# Minibinder mutations against an R3H domain-containing protein

The target is an R3H domain-containing protein from Protostomia.

Target sequence: MLFADSSVETQYTDSSGVDLENFIKMTLNKNRNDRVMLLKLESDMICYIKESKNPYLKFPQMTSYHRMLVHRVAAFFGLDHNIDQSGKSVIVNKTANTRV

Starting binder: MSSSEGETAAIERMQRFYDRVDEDPEIDRRLDNLDPNPATREELERLRAAAREAFADDPDLQEFIEPFFAFRLRLAQ

This is the structural model for those sequences.
């Protein structure tokens, strides 16, 4: 995961004031399941950003914890992130701030 | 160093909060809109009340809950 010009000057806090980079690093190292999930989310979002022309990407229904991970990884990449009508699936879309 | 440990504790507290939400389907239903942006003041106040009630017996989780909503409510002008 690469921070070009934004790694220091554009630090992004999550909704609890925690640095997103530190959140991701800690979660990657917390346990195997979270690590696998984060790496999958990274891969899926990078693929969407670089290769997809779809107006949005919708993730499968997930637990509240996994949706929180999706929201934070999306924020890390500068994607918009919302919830669908079911309340259980996160939807992301590209913005002018989206980057890898 | 102490700043890094404080952030580690905050992250672990947040992760534990979401784990507790997932353990109880009624709490999960009540807190279904925590992270989407933007959220209205009314919705944030509803969610804060629900989180305070659900975890009233857990002072450690209140240390996540209070600043989480304080931050979001400040932005919801």
């Amino acid at each position: 995961m690469l921070f070009a010009d934004s790694s220091v000057e554009t630090q992004y806090t999550d909704s609890s004031g925690v640095d997103l980079e530190n959140f991701i690093k800690m979660t990657l190292n917390k346990n195997r399941n979270d690590r696998v999930m984060l790496l999958k989310l990274e891969s899926d979002m990078i693929c969407y950003i670089k290769e997809s022309k779809n107006p949005y990407l919708k993730f499968p229904q997930m637990t509240s914890y996994h949706r929180m991970l999706v929201h934070r990884v999306a924020a890390f990449f500068g994607l918009d992130h919302n919830i669908d009508q079911s309340g259980k699936s996160v939807i992301v879309n590209k913005t002018a701030n989206t980057r890898v | 160093m102490s700043s890094s440990e404080g952030e580690t504790a905050a992250i672990e507290r947040m992760q534990r909060f979401y784990d507790r939400v997932d353990e109880d389907p009624e709490i999960d239903r009540r807190l279904d809109n925590l992270d989407p942006n933007p959220a209205t003041r009314e919705e944030l106040e509803r969610l804060r009340a629900a989180a305070r009630e659900a975890f009233a017996d857990d002072p450690d989780l209140q240390e996540f809950i209070e600043p989480f909503f304080a931050f979001r409510l400040r932005l919801a002008q």

All structures and binding effects here are computed, and none has been tested by experiment.

## The Asp22 contact and the interface margins

E45D is predicted to weaken binding relative to the starting design. Binder residue 45 lies in helix 3 and makes no lasting contact with the target as either glutamate or aspartate. The contacts offer no explanation, though aspartate's poorer fit in helices may contribute.

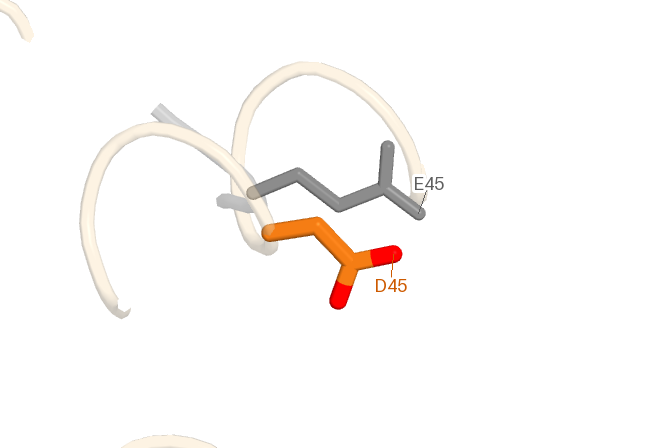
E45D with the old binder laid onto the new pose, old side chain gray and new one orange; target residues, blue in these close-ups, are too distant to appear. Here and below, any dashes link polar atoms that lie close in one sampled model; the text counts only contacts that most of the models share.

With D22S, the modelled interaction gets much weaker. In the starting design, still the incumbent, Asp22 of helix 1 rests against target Thr63 and Ser64 and hydrogen-bonds to the backbone of Ser64 and Tyr65. The serine mutant cannot be placed reliably on the target. A carboxylate is well suited to accepting bonds from backbone NH groups, and a short, neutral hydroxyl is probably a poor substitute.

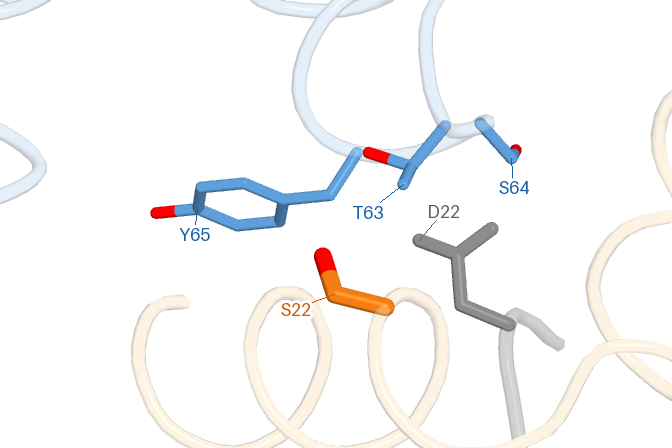
D22S laid onto the earlier design's pose, beside target Thr63, Ser64 and Tyr65.

F64Y is predicted to diminish binding. The binder's Phe64, in helix 4, only grazes target Ser16, whereas tyrosine sits more fully against it. The added hydroxyl may cost more to remove from water than that closer contact repays.

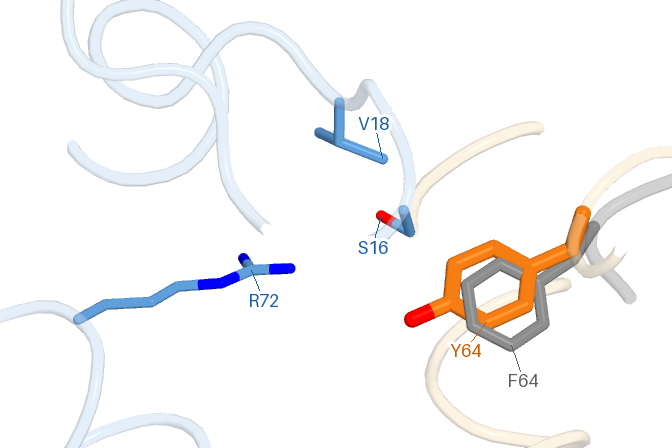
F64Y with target Ser16, Val18 and Arg72.

Combining A10S and F68W makes the modelled interaction weaker. Binder position 10, in helix 1, stays clear of the target. In helix 4, Phe68 lies against target Ser15 and Ser16, while tryptophan instead hydrogen-bonds to the Ser16 backbone, and the binder changes position. Either mutation could be responsible.

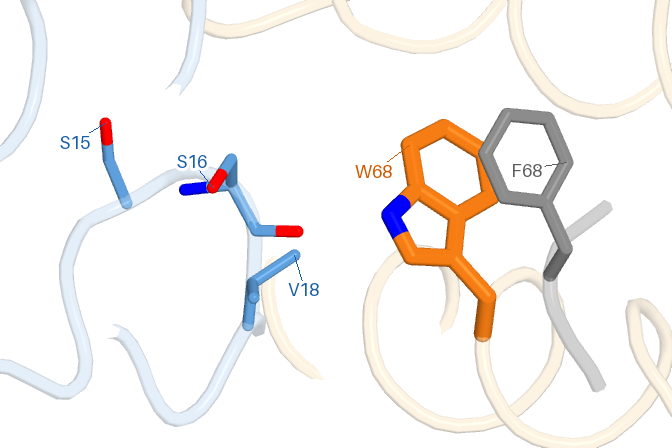
F68W with target Ser15, Ser16 and Val18.

N37D is predicted to weaken binding sharply. Asn37, in a binder loop, lightly brushes target His81 and Asn82, and the aspartate mutant has no dependable binding arrangement. Since the two side chains are nearly the same shape, the new charge or the loss of the amide's hydrogen-bond donor is a plausible cause.

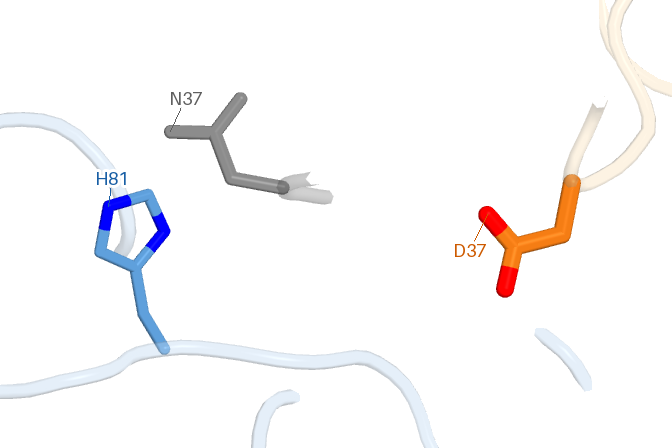
N37D laid onto the earlier design's pose, next to target His81.

## Helix 2 and the surrounding helices

Together, I27L and D32Q are predicted to boost binding. Binder position 27, in helix 2, remains out of contact, but loop residue Gln32 settles against target Gly87, which Asp32 only skims. The binder's Met14 and Asp35 also gain contact with target Met68, and its Pro36 with target His71. The fit appears to improve broadly, although neither mutation can be credited alone. This double mutant becomes the incumbent.

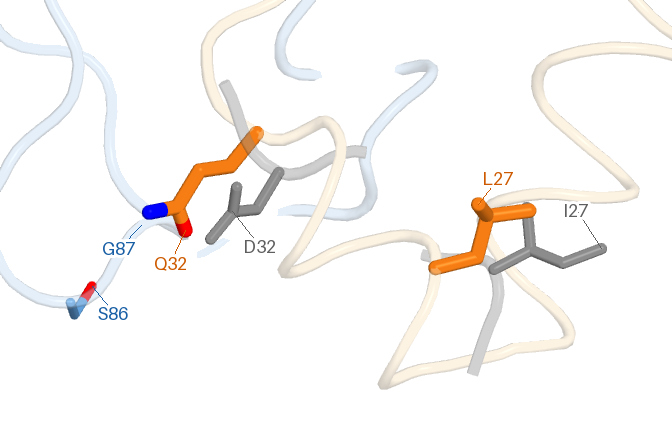
D32Q and I27L, with target Ser86 and Gly87.

D22E is predicted to diminish binding greatly. The incumbent's Asp22 hydrogen-bonds to target Ser64 as well as to the backbone of Ser64 and Tyr65, but the glutamate mutant yields no trustworthy complex. The charge is preserved and the side chain is one carbon longer. Taken with D22S, this suggests that the site needs a carboxylate at just the reach of aspartate.

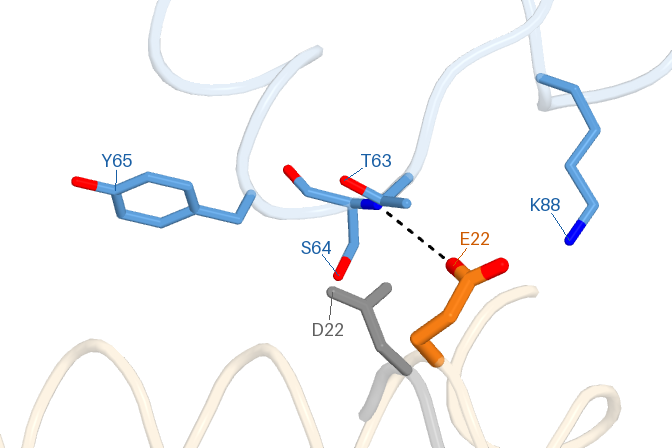
D22E with target Thr63, Ser64, Tyr65 and Lys88.

The modelled interaction gets weaker with F68R. The binder's Phe68 leans on target Ser16, whereas arginine brings a positive charge close to target Arg72. Repulsion between the two arginines, along with the loss of the ring's contact, probably accounts for the decline.

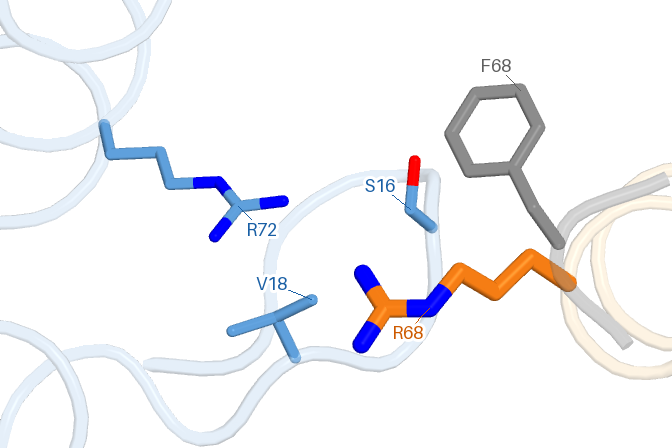
F68R with target Ser16, Val18 and Arg72.

A50Q is predicted to weaken binding substantially. This helix 3 position has no persistent target contact before or after, yet the binder sits differently. Its Gln15 trades a hydrogen bond to target Lys30 for one to Asp34, while its Tyr18 backbone and Gln32 gain bonds to target Ser64 and Arg67, respectively. Binder Glu7 loses its bond to target Asn22, and binder Met14 leaves target Met68. The larger side chain may disturb the packing of the binder's own helices.

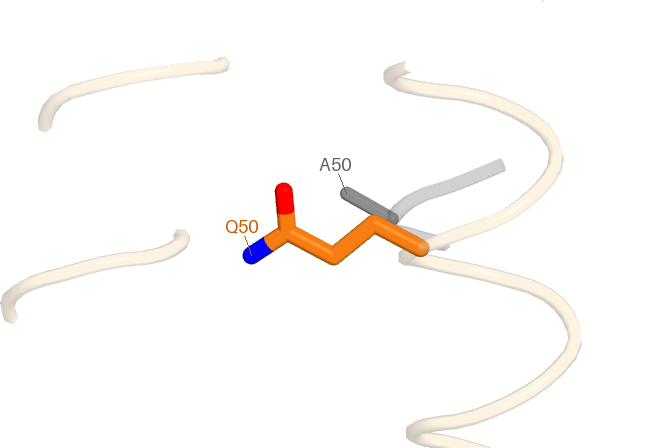
A50Q with the old binder laid onto the new pose and no target residue near enough to draw.

## Helix 1, the loop and the Asp28 salt bridges

Pairing Q15K with D22M leaves the modelled interaction far weaker, with no credible placement of the binder. The incumbent's Gln15 nestles against target Lys30 and Tyr65 and hydrogen-bonds to both, so a lysine here could repel Lys30. Methionine, meanwhile, cannot reproduce the bonds from binder Asp22 to the target backbone. The effects cannot be separated, but the other Asp22 mutants suggest that its loss could suffice.

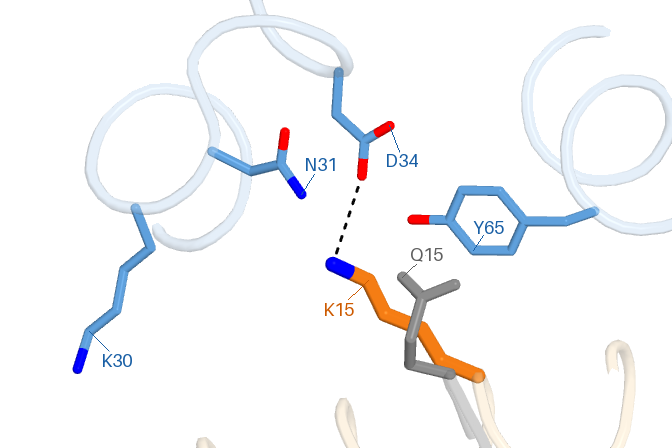
Q15K with target Lys30, Asn31, Asp34 and Tyr65.

V21S is predicted to diminish binding steeply. Val21, in binder helix 1, makes only glancing contact with target Ser64, yet the serine mutant finds no reliable fit. So light a contact hardly explains the loss. A side chain with more nonpolar carbon may help support or shelter the neighbouring Asp22.

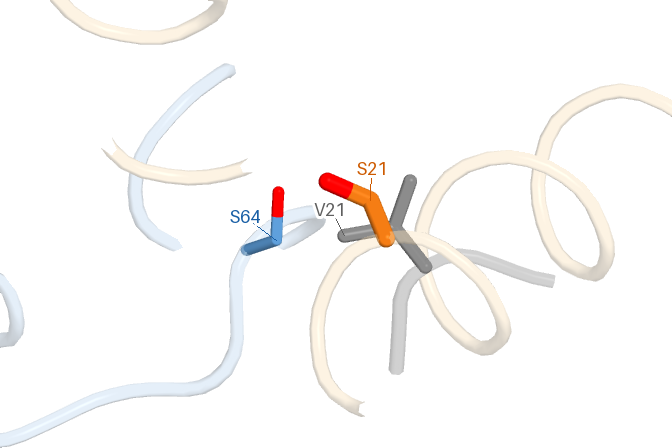
V21S beside target Ser64.

The mutant carrying Y18N and F68L has a much weaker modelled interaction, and its position on the target is uncertain. In the incumbent, Tyr18 spreads across target Ser64, Tyr65 and Met68, and Phe68 meets target Ser16. Both aromatic rings give way to smaller side chains that probably cover less surface, so this mutant cannot show which loss matters more.

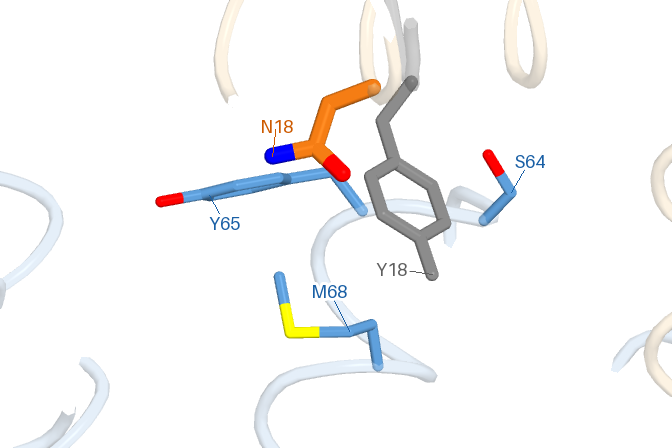
Y18N laid onto the earlier design's pose, with target Ser64, Tyr65 and Met68.

N37S is predicted to weaken binding severely. In this incumbent, Asn37 lies against target His81 and hydrogen-bonds to it, with the two backbones bonded as well. The serine mutant does not settle into a convincing complex. Alongside N37D, this points to a need for the asparagine amide, whether to meet the target or to shape the loop.

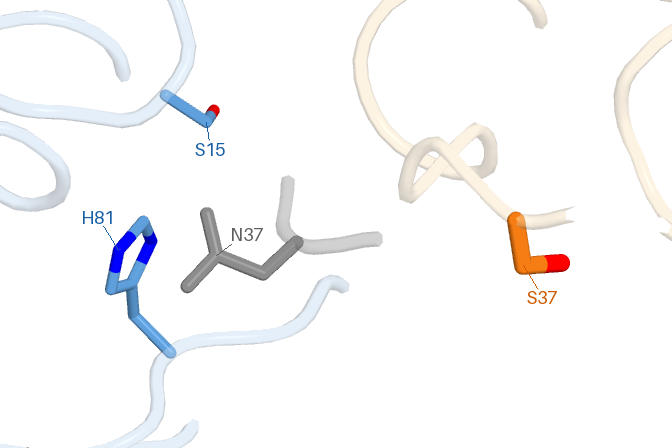
N37S laid onto the earlier design's pose, with target Ser15 and His81.

With D28H, the modelled interaction gets far weaker. The binder's Asp28, in helix 2, forms salt bridges with target Arg67 and Lys88, whereas the histidine mutant cannot be positioned with confidence. A bulkier, mostly neutral ring probably cannot satisfy this positively charged patch.

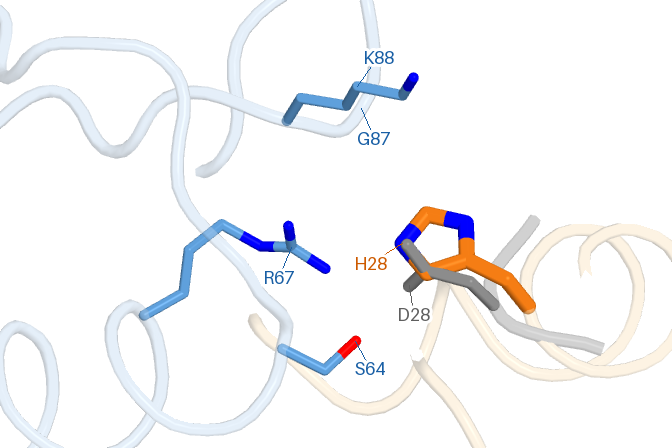
D28H with target Ser64, Arg67, Gly87 and Lys88.

M14Q together with V21K is predicted to diminish binding. The binder's Met14 presses against target Phe23 and Met68, while glutamine only brushes these and Tyr65. Lys21 makes fuller contact with target Ser64 than valine does, and the binder's Tyr18 backbone gains a bond to that serine. However, binder Glu7 loses its bond to target Asn22, Gln15 its packing against target Tyr65, and Asp22 its bond to the Tyr65 backbone. A polar amide on a hydrophobic patch is a plausible liability, though neither mutation is tested alone.

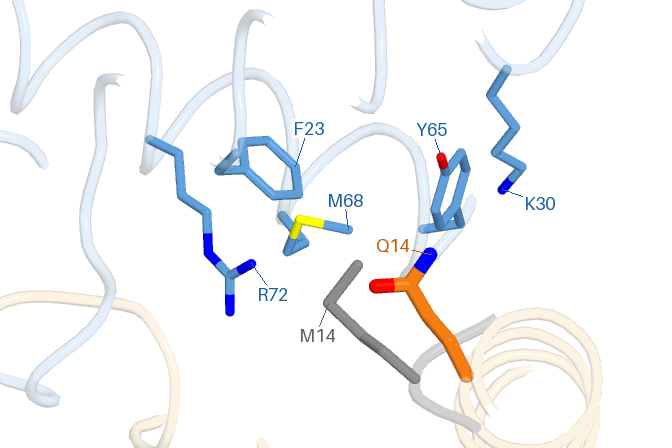
M14Q with target Phe23, Lys30, Tyr65, Met68 and Arg72.

Y18L is predicted to weaken binding markedly. The binder loses the ring that covers target Ser64, Tyr65 and Met68, and no dependable complex emerges. Leucine is hydrophobic and favors helices, so those qualities seem insufficient here. As with the asparagine mutant, the missing feature is probably tyrosine's broad, flat surface.

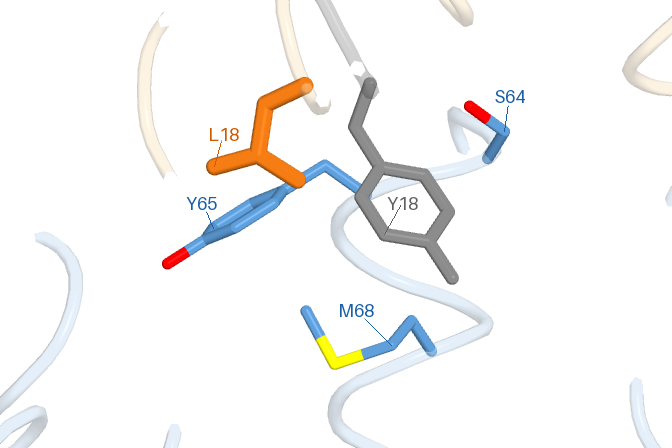
Y18L laid onto the earlier design's pose, with target Ser64, Tyr65 and Met68.

## The target's Ser16 loop and Phe23 patch

F71Q is predicted to strengthen binding. The binder's Phe71, in helix 4, lies along target Ser15, Ser16 and Gly17, while glutamine just skims the last two. Binder Asp28 also loses its salt bridge to target Lys88. These thinner contacts do not explain the gain, though a polar side chain may suit a loop of serines and glycine better than a phenyl ring. The mutant takes over as the incumbent.

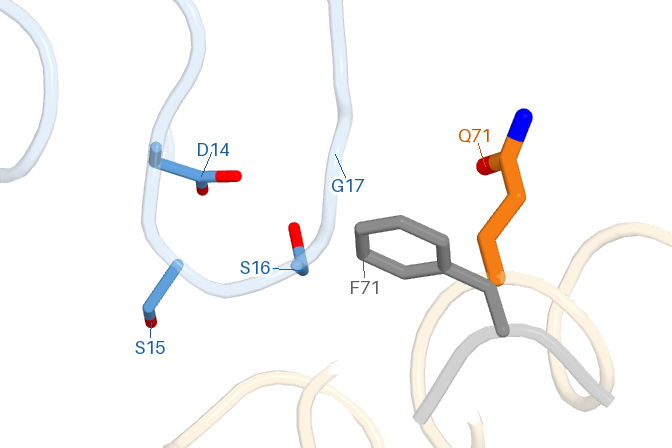
F71Q with target Asp14, Ser15, Ser16 and Gly17.

The modelled interaction gets stronger with I11L. At this helix 1 position, leucine and isoleucine both contact target Phe23, Met26 and Lys30, and the mutant's Gln71 gains a hydrogen bond to the backbone of target Gly17. Leucine branches farther from the backbone and is more at home in a helix, which may seat the binder better. The mutation is kept in the new incumbent.

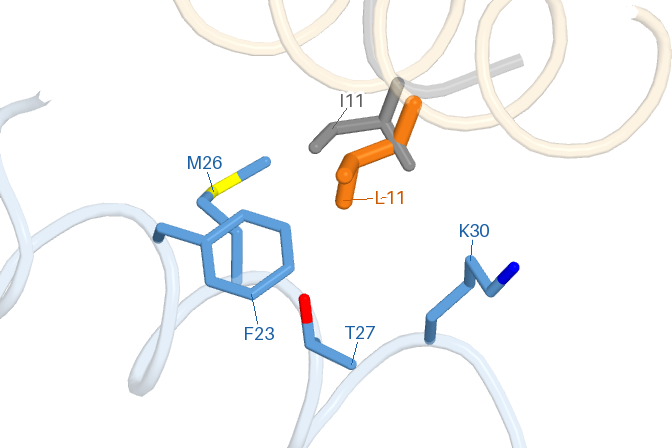
I11L with target Phe23, Met26, Thr27 and Lys30.

F68H combined with R72F is predicted to diminish binding greatly. In the incumbent, Phe68 grazes target Arg72, while the binder's own Arg72 rests on target Ser16, close to that same target arginine. The mutant's His68 hydrogen-bonds to target Arg72 and its Phe72 brushes it, removing the like-charge pairing. However, the binder moves, and its Leu11, Gln15 and Pro36 lose their contacts with target Phe23, Lys30 and His71, respectively. Those losses probably outweigh the local benefit, with neither mutation singled out.

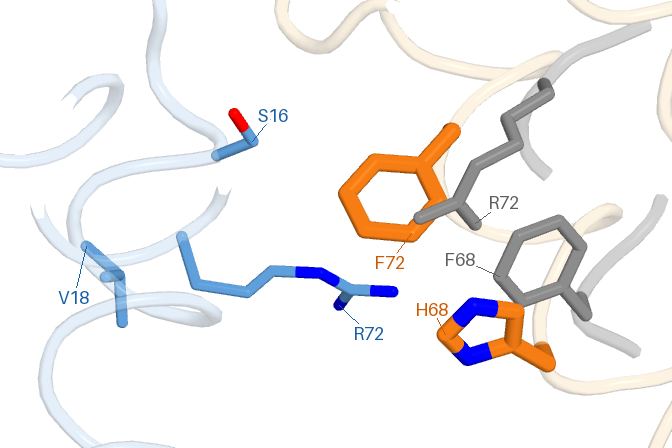
R72F and F68H with target Ser16, Val18 and Arg72.

## The interface as a whole

The best design carries I11L, I27L, D32Q and F71Q. It is predicted to bind far more strongly than the starting design, and its interface is modelled with confidence.

Final binder: MSSSEGETAALERMQRFYDRVDEDPELDRRLQNLDPNPATREELERLRAAAREAFADDPDLQEFIEPFFAQRLRLAQ

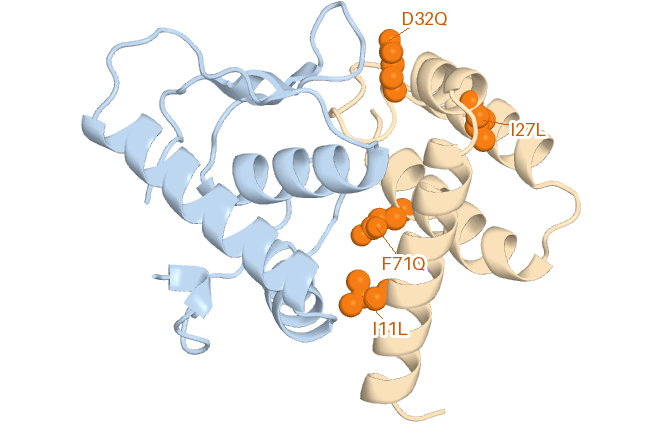
The whole final complex, with the target pale blue, the binder pale orange and side chains that differ from the start as orange spheres.

The predictions favor a binder whose first helix covers the target's Phe23, Met26, Tyr65 and Met68 with well-fitted nonpolar surface: leucine at 11, probably methionine at 14, and tyrosine's ring at 18. Polar contacts border this patch. Binder Gln15 bonds to target Lys30, position 22 calls for aspartate at target Ser64, and position 28 for a negative charge facing target Arg67.

In the binder's loop, Asp35 and Pro36 rest on target His71, and asparagine is preferred at 37, although its bonding partner in the best design is target Ser15. Gln32 and Leu27 are supported only as a pair. In helix 4, the predictions favor glutamine at 71, bonded to the backbone of target Gly17, with phenylalanine retained at 64 and 68.

The models argue against replacing binder Asp22, Asp28 or Asn37, shrinking Tyr18 or Val21, and adding positive charge at 68 near target Arg72. They also favor leaving binder Glu45 and Ala50 alone, since even mutations away from the interface can weaken predicted binding.